# Changing a minibinder against ribose 5-phosphate isomerase B

The target is ribose 5-phosphate isomerase B from Ignavibacteriota.

Target sequence: MDRIKSSKIQIVKKKKDENEKEDILPDNNRIAIGGDHTGYEIKEVLKKFLKDKNFDVIDVGTNSKESCDYPDFAIAVAKKVAIKEARFGILIDATGIPSAITANKFPGIRAATCYNEFSAKSAREHNNANIIVLGAKTLGEETIKSILDTWLKTGFAGERHQKRLNKISDVEKYFMKF

Starting binder: MIMTQEERKKEIISLYENGKISEDDFYQLKFFIKNARPDGVLYLPEDEQQEAFERMVAVAKRNQ

Computed backbone of the complex, before any changes:
Amino acid sequence: MDRIKSSKIQIVKKKKDENEKEDILPDNNRIAIGGDHTGYEIKEVLKKFLKDKNFDVIDVGTNSKESCDYPDFAIAVAKKVAIKEARFGILIDATGIPSAITANKFPGIRAATCYNEFSAKSAREHNNANIIVLGAKTLGEETIKSILDTWLKTGFAGERHQKRLNKISDVEKYFMKF
Amino acid sequence: MIMTQEERKKEIISLYENGKISEDDFYQLKFFIKNARPDGVLYLPEDEQQEAFERMVAVAKRNQ
Repeated sequence: MDRIKSSKIQIVKKKKDENEKEDILPDNNRIAIGGDHTGYEIKEVLKKFLKDKNFDVIDVGTNSKESCDYPDFAIAVAKKVAIKEARFGILIDATGIPSAITANKFPGIRAATCYNEFSAKSAREHNNANIIVLGAKTLGEETIKSILDTWLKTGFAGERHQKRLNKISDVEKYFMKF
Repeated sequence: MIMTQEERKKEIISLYENGKISEDDFYQLKFFIKNARPDGVLYLPEDEQQEAFERMVAVAKRNQ
């Protein structure tokens, strides 16, 4: 039951037009990337792929194939995106599932597991995802590059999709009031 | 100049009440302020906290 006291904060909202939606996020070329040991080799490949495309890559680890815990890197990437140090985040673990769960605990983070170009396009276009999560054991290297290329080229469509995202934001806001 | 967390809270409340930042960005900034403490998930050294706060406010103003 909602027991949060009604805020006296007067909201003066300016409705954004469609031309502003795609330019609102931080317009830097910085991408934070991280992954556990299962994602280490793909992470190193993607760093080169991104640098060849003139992105500035912030690598949060891991730095070897030694066994480690996926939440450490998911938290580090989510932090970089949440504080606007990076425009996008990339997380790689065995399946692409647990890092998305972890990152999505941060308000304003929209982490999406993508397994093909269609899901990457949808995550960006419909869900305004700011972190892509990939499975090193479920996807081949060339498939991952194709998925990521589609992600990077796709903008958010806005309008009725923003209305749905506002419902997600409402859940986040509800729990921050406590 | 490095602000205290209380000064940061006052600033984001003022920005929100004057329509300079959205409700979503206000709550993202509130989450940052609350969790940038030494035991928080967003902990940063004091100078880095200030730099991040200023950056987040700048982005929030552009979003509005």

All structures here are computed models, and the binding outcomes are predicted from them rather than measured.

## Mutant 1: F to S at position 31, V to Q at position 59

In the starting binder, our first baseline, F31 rests against target P107 and M176, and V59 against target P26 and K84. The predicted effect of these changes on binding: severe impairment. No reliable bound arrangement emerges. Making two hydrophobic contacts polar probably costs packing, though the blame can't be apportioned.

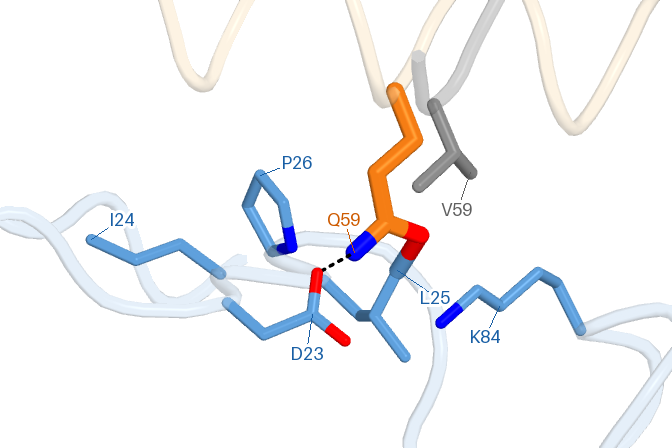
V to Q at position 59 near target P26 and K84, with the old side chain gray, the new one orange and target residues blue. Throughout, dashed lines are the polar contacts of just the one model drawn; the discussion ignores those that don't recur across predictions.

## Mutant 2: Q to M at position 28, A to M at position 52

Binder Q28, in helix 2, lies against target G108, while A52, in helix 3, grazes target I83. Compared with the baseline, the two methionines produce much looser predicted binding. The model can't place this binder with confidence. Lost polarity at 28 or crowding at 52 could be responsible.

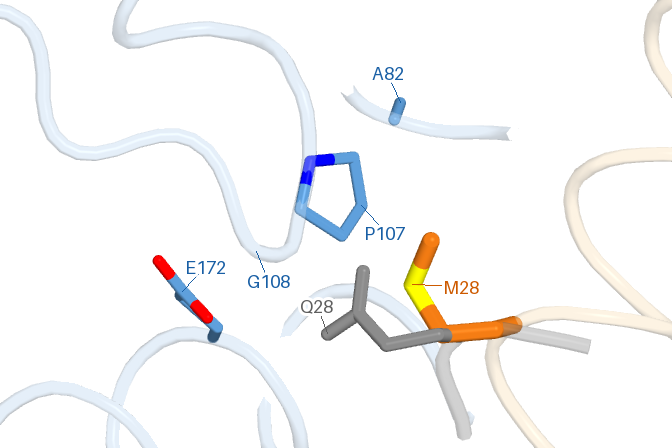
Q to M at position 28, with target A82, P107, G108 and E172.

## Mutant 3: E to W at position 17

Binder E17 sits in helix 1, without a consistent target contact. Judged against the baseline, this mutant's predicted hold is looser. Its placement is uncertain, and the contacts don't explain the loss.

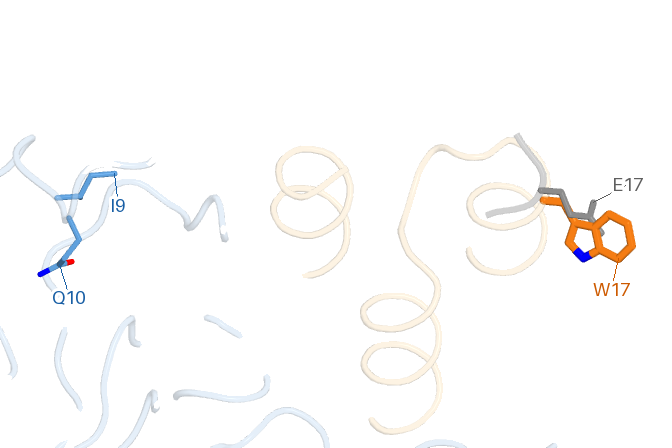
E to W at position 17, with target I9 and Q10.

## Mutant 4: Q to Y at position 28, K to M at position 30

In binder helix 2, Q28 meets target G108 and K30 just brushes target M176. Relative to the baseline, the binder carrying both changes shows a gain in predicted affinity, and it becomes the new baseline.

The binder shifts. Y28 fits against target P107, G108 and M176 and hydrogen bonds to S169 and E172. Binder M30 and Y27 reach target F178, and binder K34 bonds to the target's K177 backbone. Tyrosine plausibly suits a site with both nonpolar surface and polar partners, while methionine suits an aromatic neighbor, but neither change is tested alone.

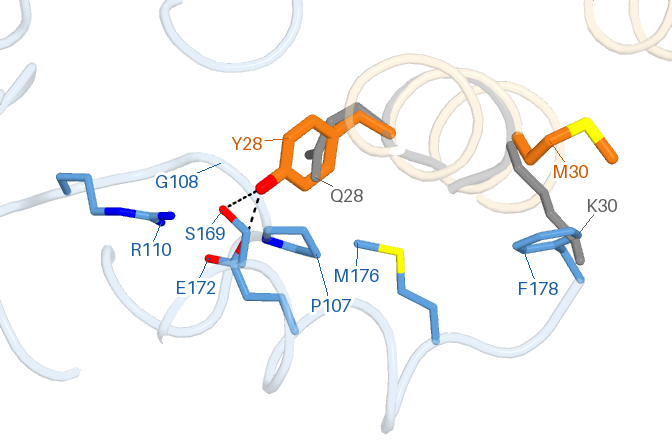
Q to Y at position 28 and K to M at position 30, with the old binder overlaid on the new pose, near target P107, S169, E172 and F178.

## Mutant 5: F to Y at position 31, V to I at position 41

Binder F31 contacts target P107 and M176, and V41, in the binder's loop, contacts target F106. The pair has essentially no effect on predicted binding, so the baseline stays.

Both new residues keep the old partners, as conservative changes often do. Elsewhere, binder Y28 trades its hydrogen bond to target E172 for bonds to the A82 and P107 backbones. The changes could each be neutral, or they could cancel.

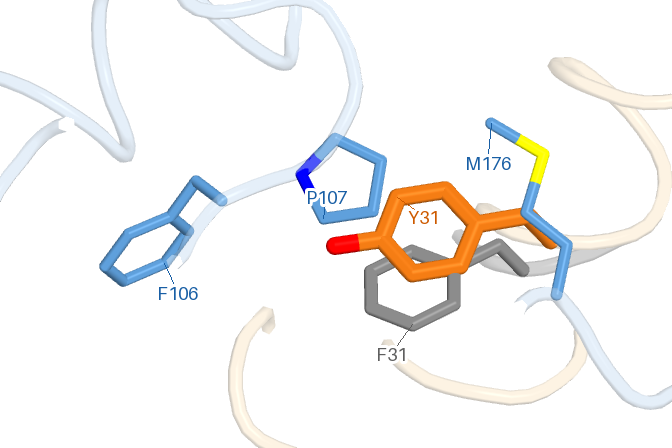
F to Y at position 31, with target F106, P107 and M176.

## Mutant 6: K to Y at position 34, L to F at position 42

Binder K34 hydrogen bonds to the target's K177 backbone, and loop residue L42 leans on target K79 and F106. The computed verdict on binding: a large impairment. No convincing complex forms. One of the new rings may fit poorly here, but this mutant can't tell us which.

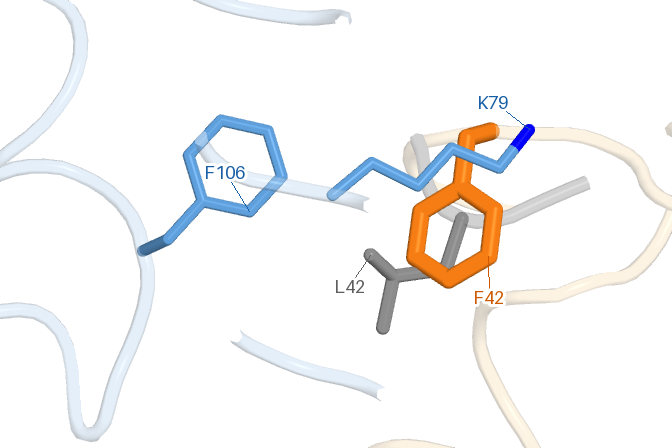
L to F at position 42, overlaid on the baseline pose beside target K79 and F106.

## Mutant 7: M to V at position 56

Binder M56, in helix 3, sits against target I83. Compared with the baseline, valine produces looser predicted binding.

V56 touches target I83 and K84, but across the interface binder D24, Y27 and Y28 lose contacts with target S169, M176 and G108, respectively. Valine is shorter, beta-branched and less comfortable in a helix, so it may alter how the binder sits.

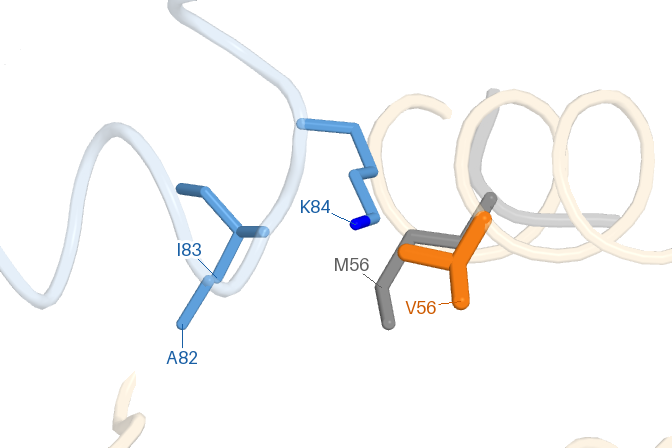
M to V at position 56, with target A82, I83 and K84.

## Mutant 8: V to D at position 59

Binder V59 rests on target K84. Judged against the baseline, the mutant's modelled grip is weaker.

D59 keeps that contact and adds a salt bridge to K84, yet the helix 2 contacts lost in mutant 7 disappear again. An exposed salt bridge often barely repays the cost of stripping water from its charges, so a nonpolar residue along the lysine's carbon chain may serve better.

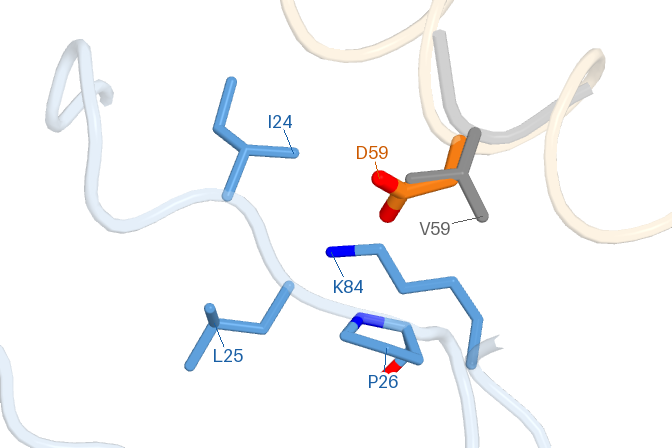
V to D at position 59, with target I24, L25, P26 and K84.

## Mutant 9: V to W at position 41

Binder V41 touches target F106. In comparison to the baseline, the tryptophan mutant shows a large loss of predicted affinity. It has no dependable pose. Since isoleucine is accommodated here, the likely problem is the bulk of the indole ring.

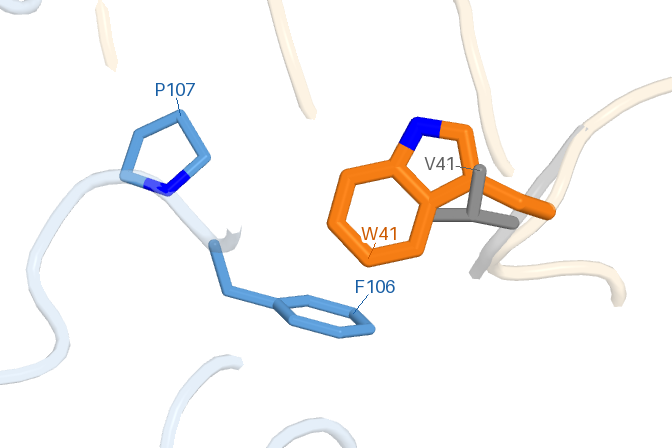
V to W at position 41, overlaid on the baseline pose beside target F106 and P107.

## Mutant 10: Y to D at position 27

Binder Y27 spans target K173, M176 and F178. Introducing aspartate greatly impairs predicted binding, and the model no longer settles on a complex. A possible charge pair with K173 seems a poor substitute for a ring that covers nonpolar surface.

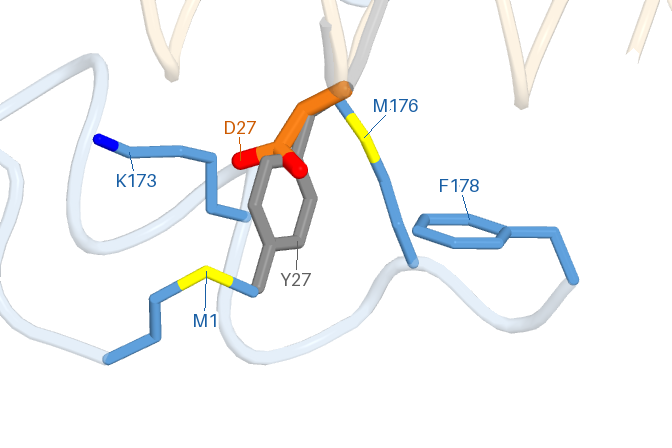
Y to D at position 27, overlaid on the baseline pose beside target K173, M176 and F178.

## Mutant 11: K to Q at position 34, N to T at position 63

Binder K34 bonds to the target's K177 backbone, and N63, at the end of helix 3, hardly reaches target I24. The expected effect on binding: an improvement. Both changes join the baseline.

Q34 gives up the hydrogen bond and only skims target K177 and F178. However, T63 now nestles against target I24, and binder F31 gains target F178. Better nonpolar packing may outweigh the lost bond, though the credit belongs to the pair.

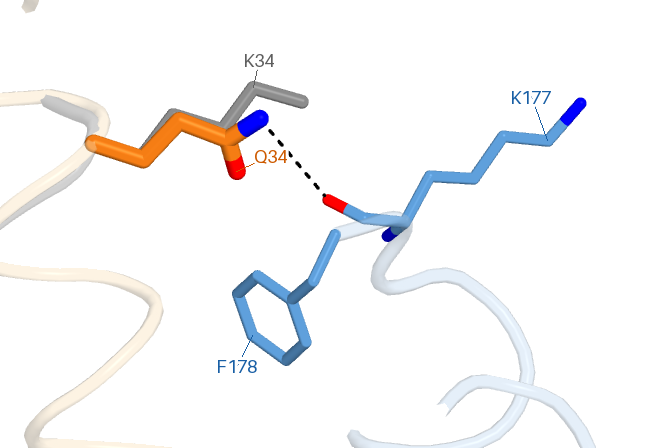
K to Q at position 34, with the old binder overlaid on the new pose, near target K177 and F178.

## Mutant 12: I to A at position 12, F to Y at position 31

Binder I12, in helix 1, has no regular target partner, while F31 now touches target P107, M176 and F178. Compared with the baseline, these changes produce far looser predicted binding, with no trustworthy pose. Alanine might weaken the binder's own core, or the added hydroxyl might sit badly among nonpolar neighbors.

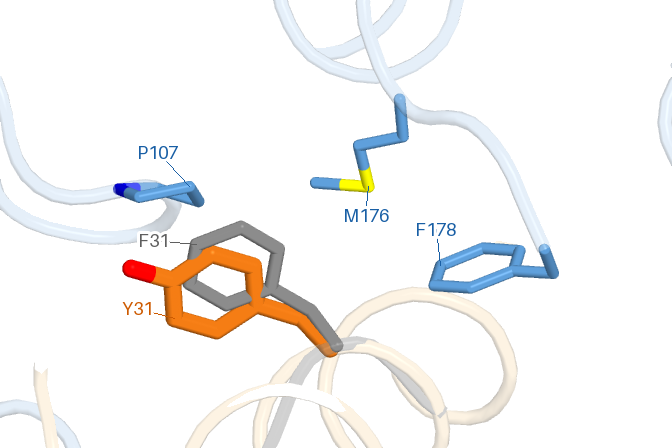
F to Y at position 31, overlaid on the baseline pose beside target P107, M176 and F178.

## Mutant 13: I to V at position 33, Q to A at position 64

Neither binder I33, in helix 2, nor the terminal Q64 consistently touches the target. Judged against the baseline, this mutant's predicted hold is much looser. The binder moves, but neither new residue makes a lasting contact, so the contacts offer no explanation. Possibly I33 supports the binder's fold.

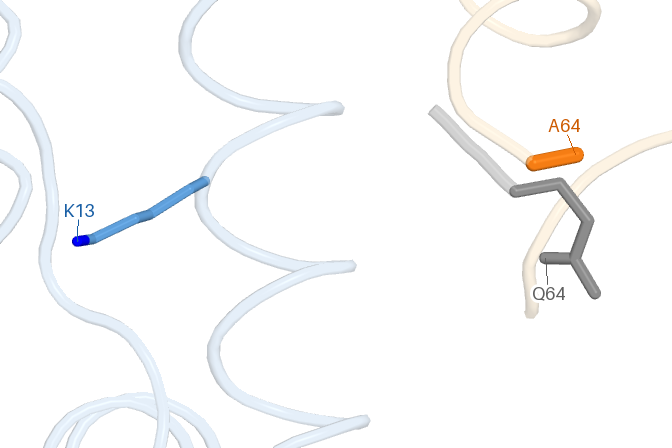
Q to A at position 64, with target K13.

## Mutant 14: F to Y at position 31, L to F at position 42

Binder F31 lies against target P107, M176 and F178, and L42 against target K79 and F106. Relative to the baseline, this binder shows a steep loss of computed affinity.

The pose changes, and neither new ring stays in contact with the target. Tyrosine at 31 has yet to appear in an improved mutant, which makes its hydroxyl a suspect, although it is never tested alone.

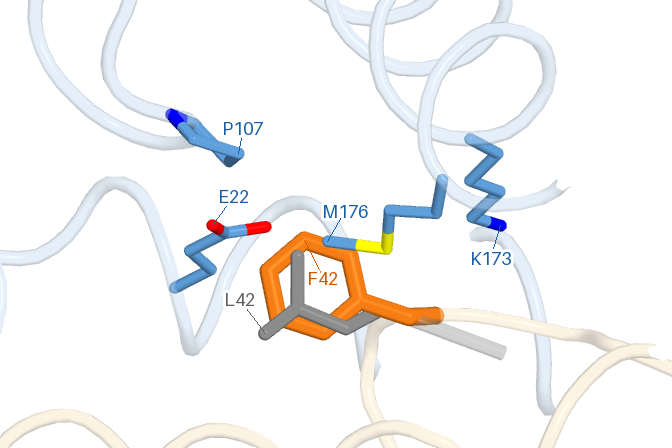
L to F at position 42, with the old binder overlaid on the new pose and target E22, P107, K173 and M176 drawn.

## Mutant 15: E to S at position 23, L to F at position 42, Q to A at position 64

Binder E23, in helix 2, forms a salt bridge with target K173. L42 contacts target K79 and F106, and Q64 has no stable partner. Introduced together, the changes improve predicted binding, and all three enter the baseline.

In a shifted pose, S23 hydrogen bonds to target K173, F42 extends its reach to target A82 and I83, and A64 remains free. The backbone bond to target K79 passes from binder Y43 to V41. The larger ring plausibly fills this patch better. F42 also appears in mutants 6 and 14, and A64 in mutant 13, so those losses probably depend on the accompanying changes.

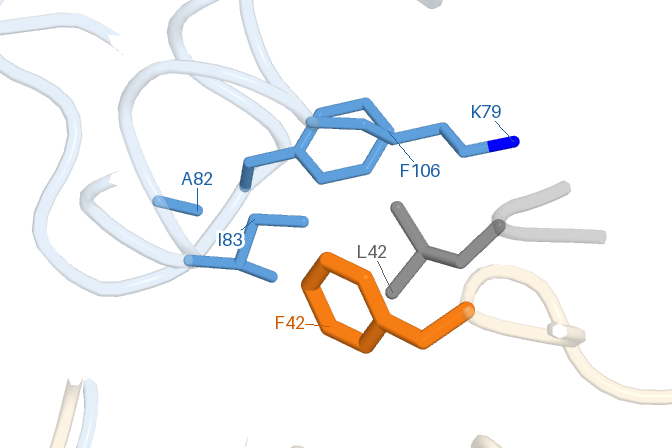
L to F at position 42, with target K79, A82, I83 and F106.

## Mutant 16: Y to E at position 16, S to K at position 23, D to Y at position 24

Binder Y16, in helix 1, makes no persistent target contact. S23 bonds to target K173, while D24 hydrogen bonds to target S169 and pairs with K173's charge. The predicted result for binding: major impairment.

The complex is poorly defined. Removing an acid and adding a lysine near target K173 likely turns attraction into repulsion, and the change at 16 may also disturb the binder's fold.

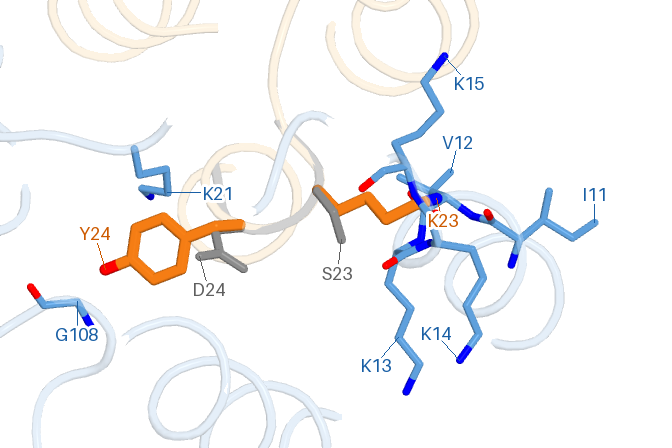
D to Y at position 24 and S to K at position 23, overlaid on the baseline pose, with target residues including K13, K14, K15 and G108.

## Mutant 17: V to I at position 41

Binder V41 touches target F106 and bonds through its backbone to target K79. Compared with the baseline, isoleucine produces tighter predicted binding, and the change is carried forward.

I41 keeps both interactions, the binder resettles, and its Y28 gains a hydrogen bond to target R110. One extra carbon may refine the fit without tryptophan's crowding. In mutant 5, tyrosine at 31 or the earlier background may have hidden this benefit.

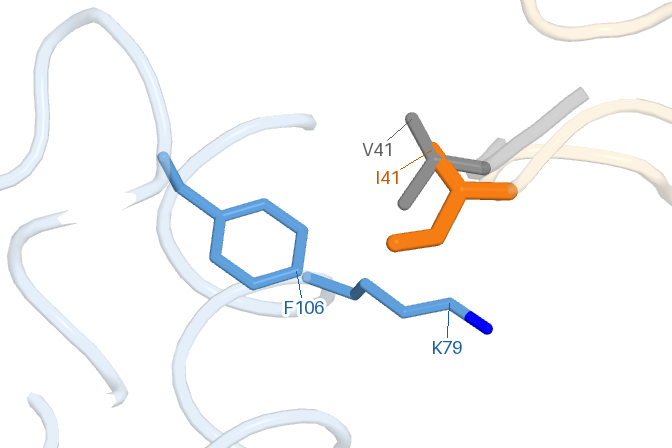
V to I at position 41, with target K79 and F106.

## Mutant 18: S to T at position 23, D to Y at position 24, Y to F at position 27

All three binder residues engage target K173. D24 also bonds to target S169, and Y27 covers target M176 and F178. Judged against the baseline, the mutant's predicted hold is far weaker.

The binder shifts, and T23 scarcely meets K173. Y24 lies against target S169 and M176 and bonds to E172 and the G108 backbone, but the salt bridge is gone. F27 exchanges target F178 for K177, and binder Y28 swaps its bonds to target R110 and E172 for backbone ones. The bulk at 24 may displace better interactions. Both mutants with that tyrosine fare badly, though neither isolates it.

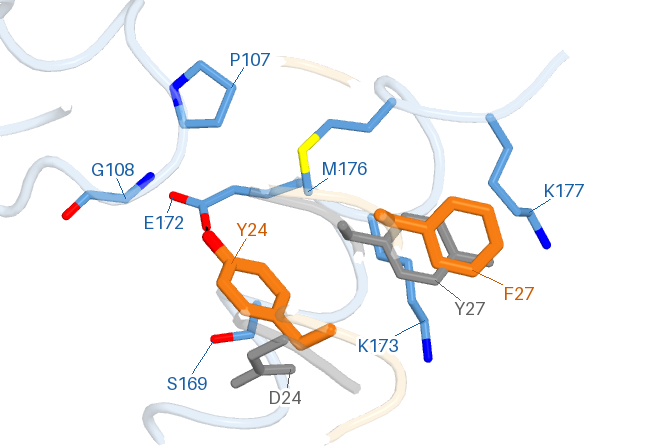
D to Y at position 24 and Y to F at position 27, with target G108, S169, E172, K173, M176 and K177.

## The final design and what the predictions favor

The best design is mutant 17, with a confidently modelled interface and far better predicted binding than the start. It carries S23, Y28, M30, Q34, I41, F42, T63 and A64.

Final sequence: MIMTQEERKKEIISLYENGKISSDDFYYLMFFIQNARPDGIFYLPEDEQQEAFERMVAVAKRTA

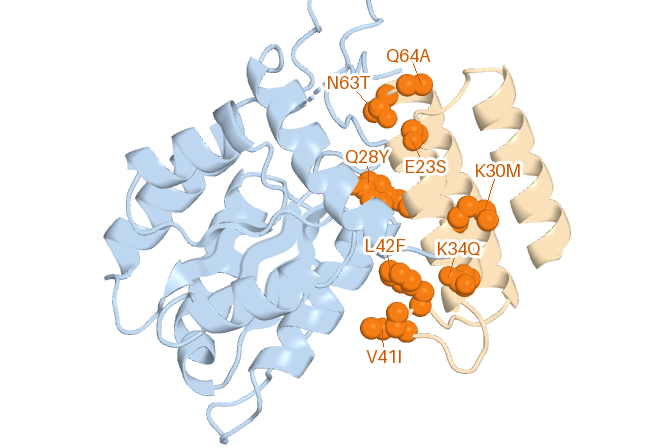
The final complex, with the target pale blue, the binder pale orange and side chains that differ from the start as orange spheres.

The predictions favor an aromatic face on binder helix 2. Y27, Y28 and F31, joined by M30, cover target P107, M176 and F178, and Y28 also hydrogen bonds to target R110 and E172. Polar residues flank this face: binder S23 and D24 engage target K173, and Q34 bonds to the target's K177 backbone in the final model.

In the binder's loop, the models prefer a medium, branched hydrophobic residue at 41 against target F106. With suitable accompanying changes, phenylalanine at 42 reaches across to target I83. On helix 3, they favor methionine at 56 against target I83 and valine at 59 against P26 and K84. Binder F32 and R55 also contact the region around target I83, but are never varied.

The predictions argue against aspartate at binder positions 27 and 59, tryptophan at 17 and 41, and valine at 56. Evidence from combined changes also discourages serine or tyrosine at 31, tyrosine at 24, and trimming I12 or I33. A new salt bridge or hydrogen bond is not enough by itself: the favored designs extend their nonpolar packing while keeping the polar contacts to target K173.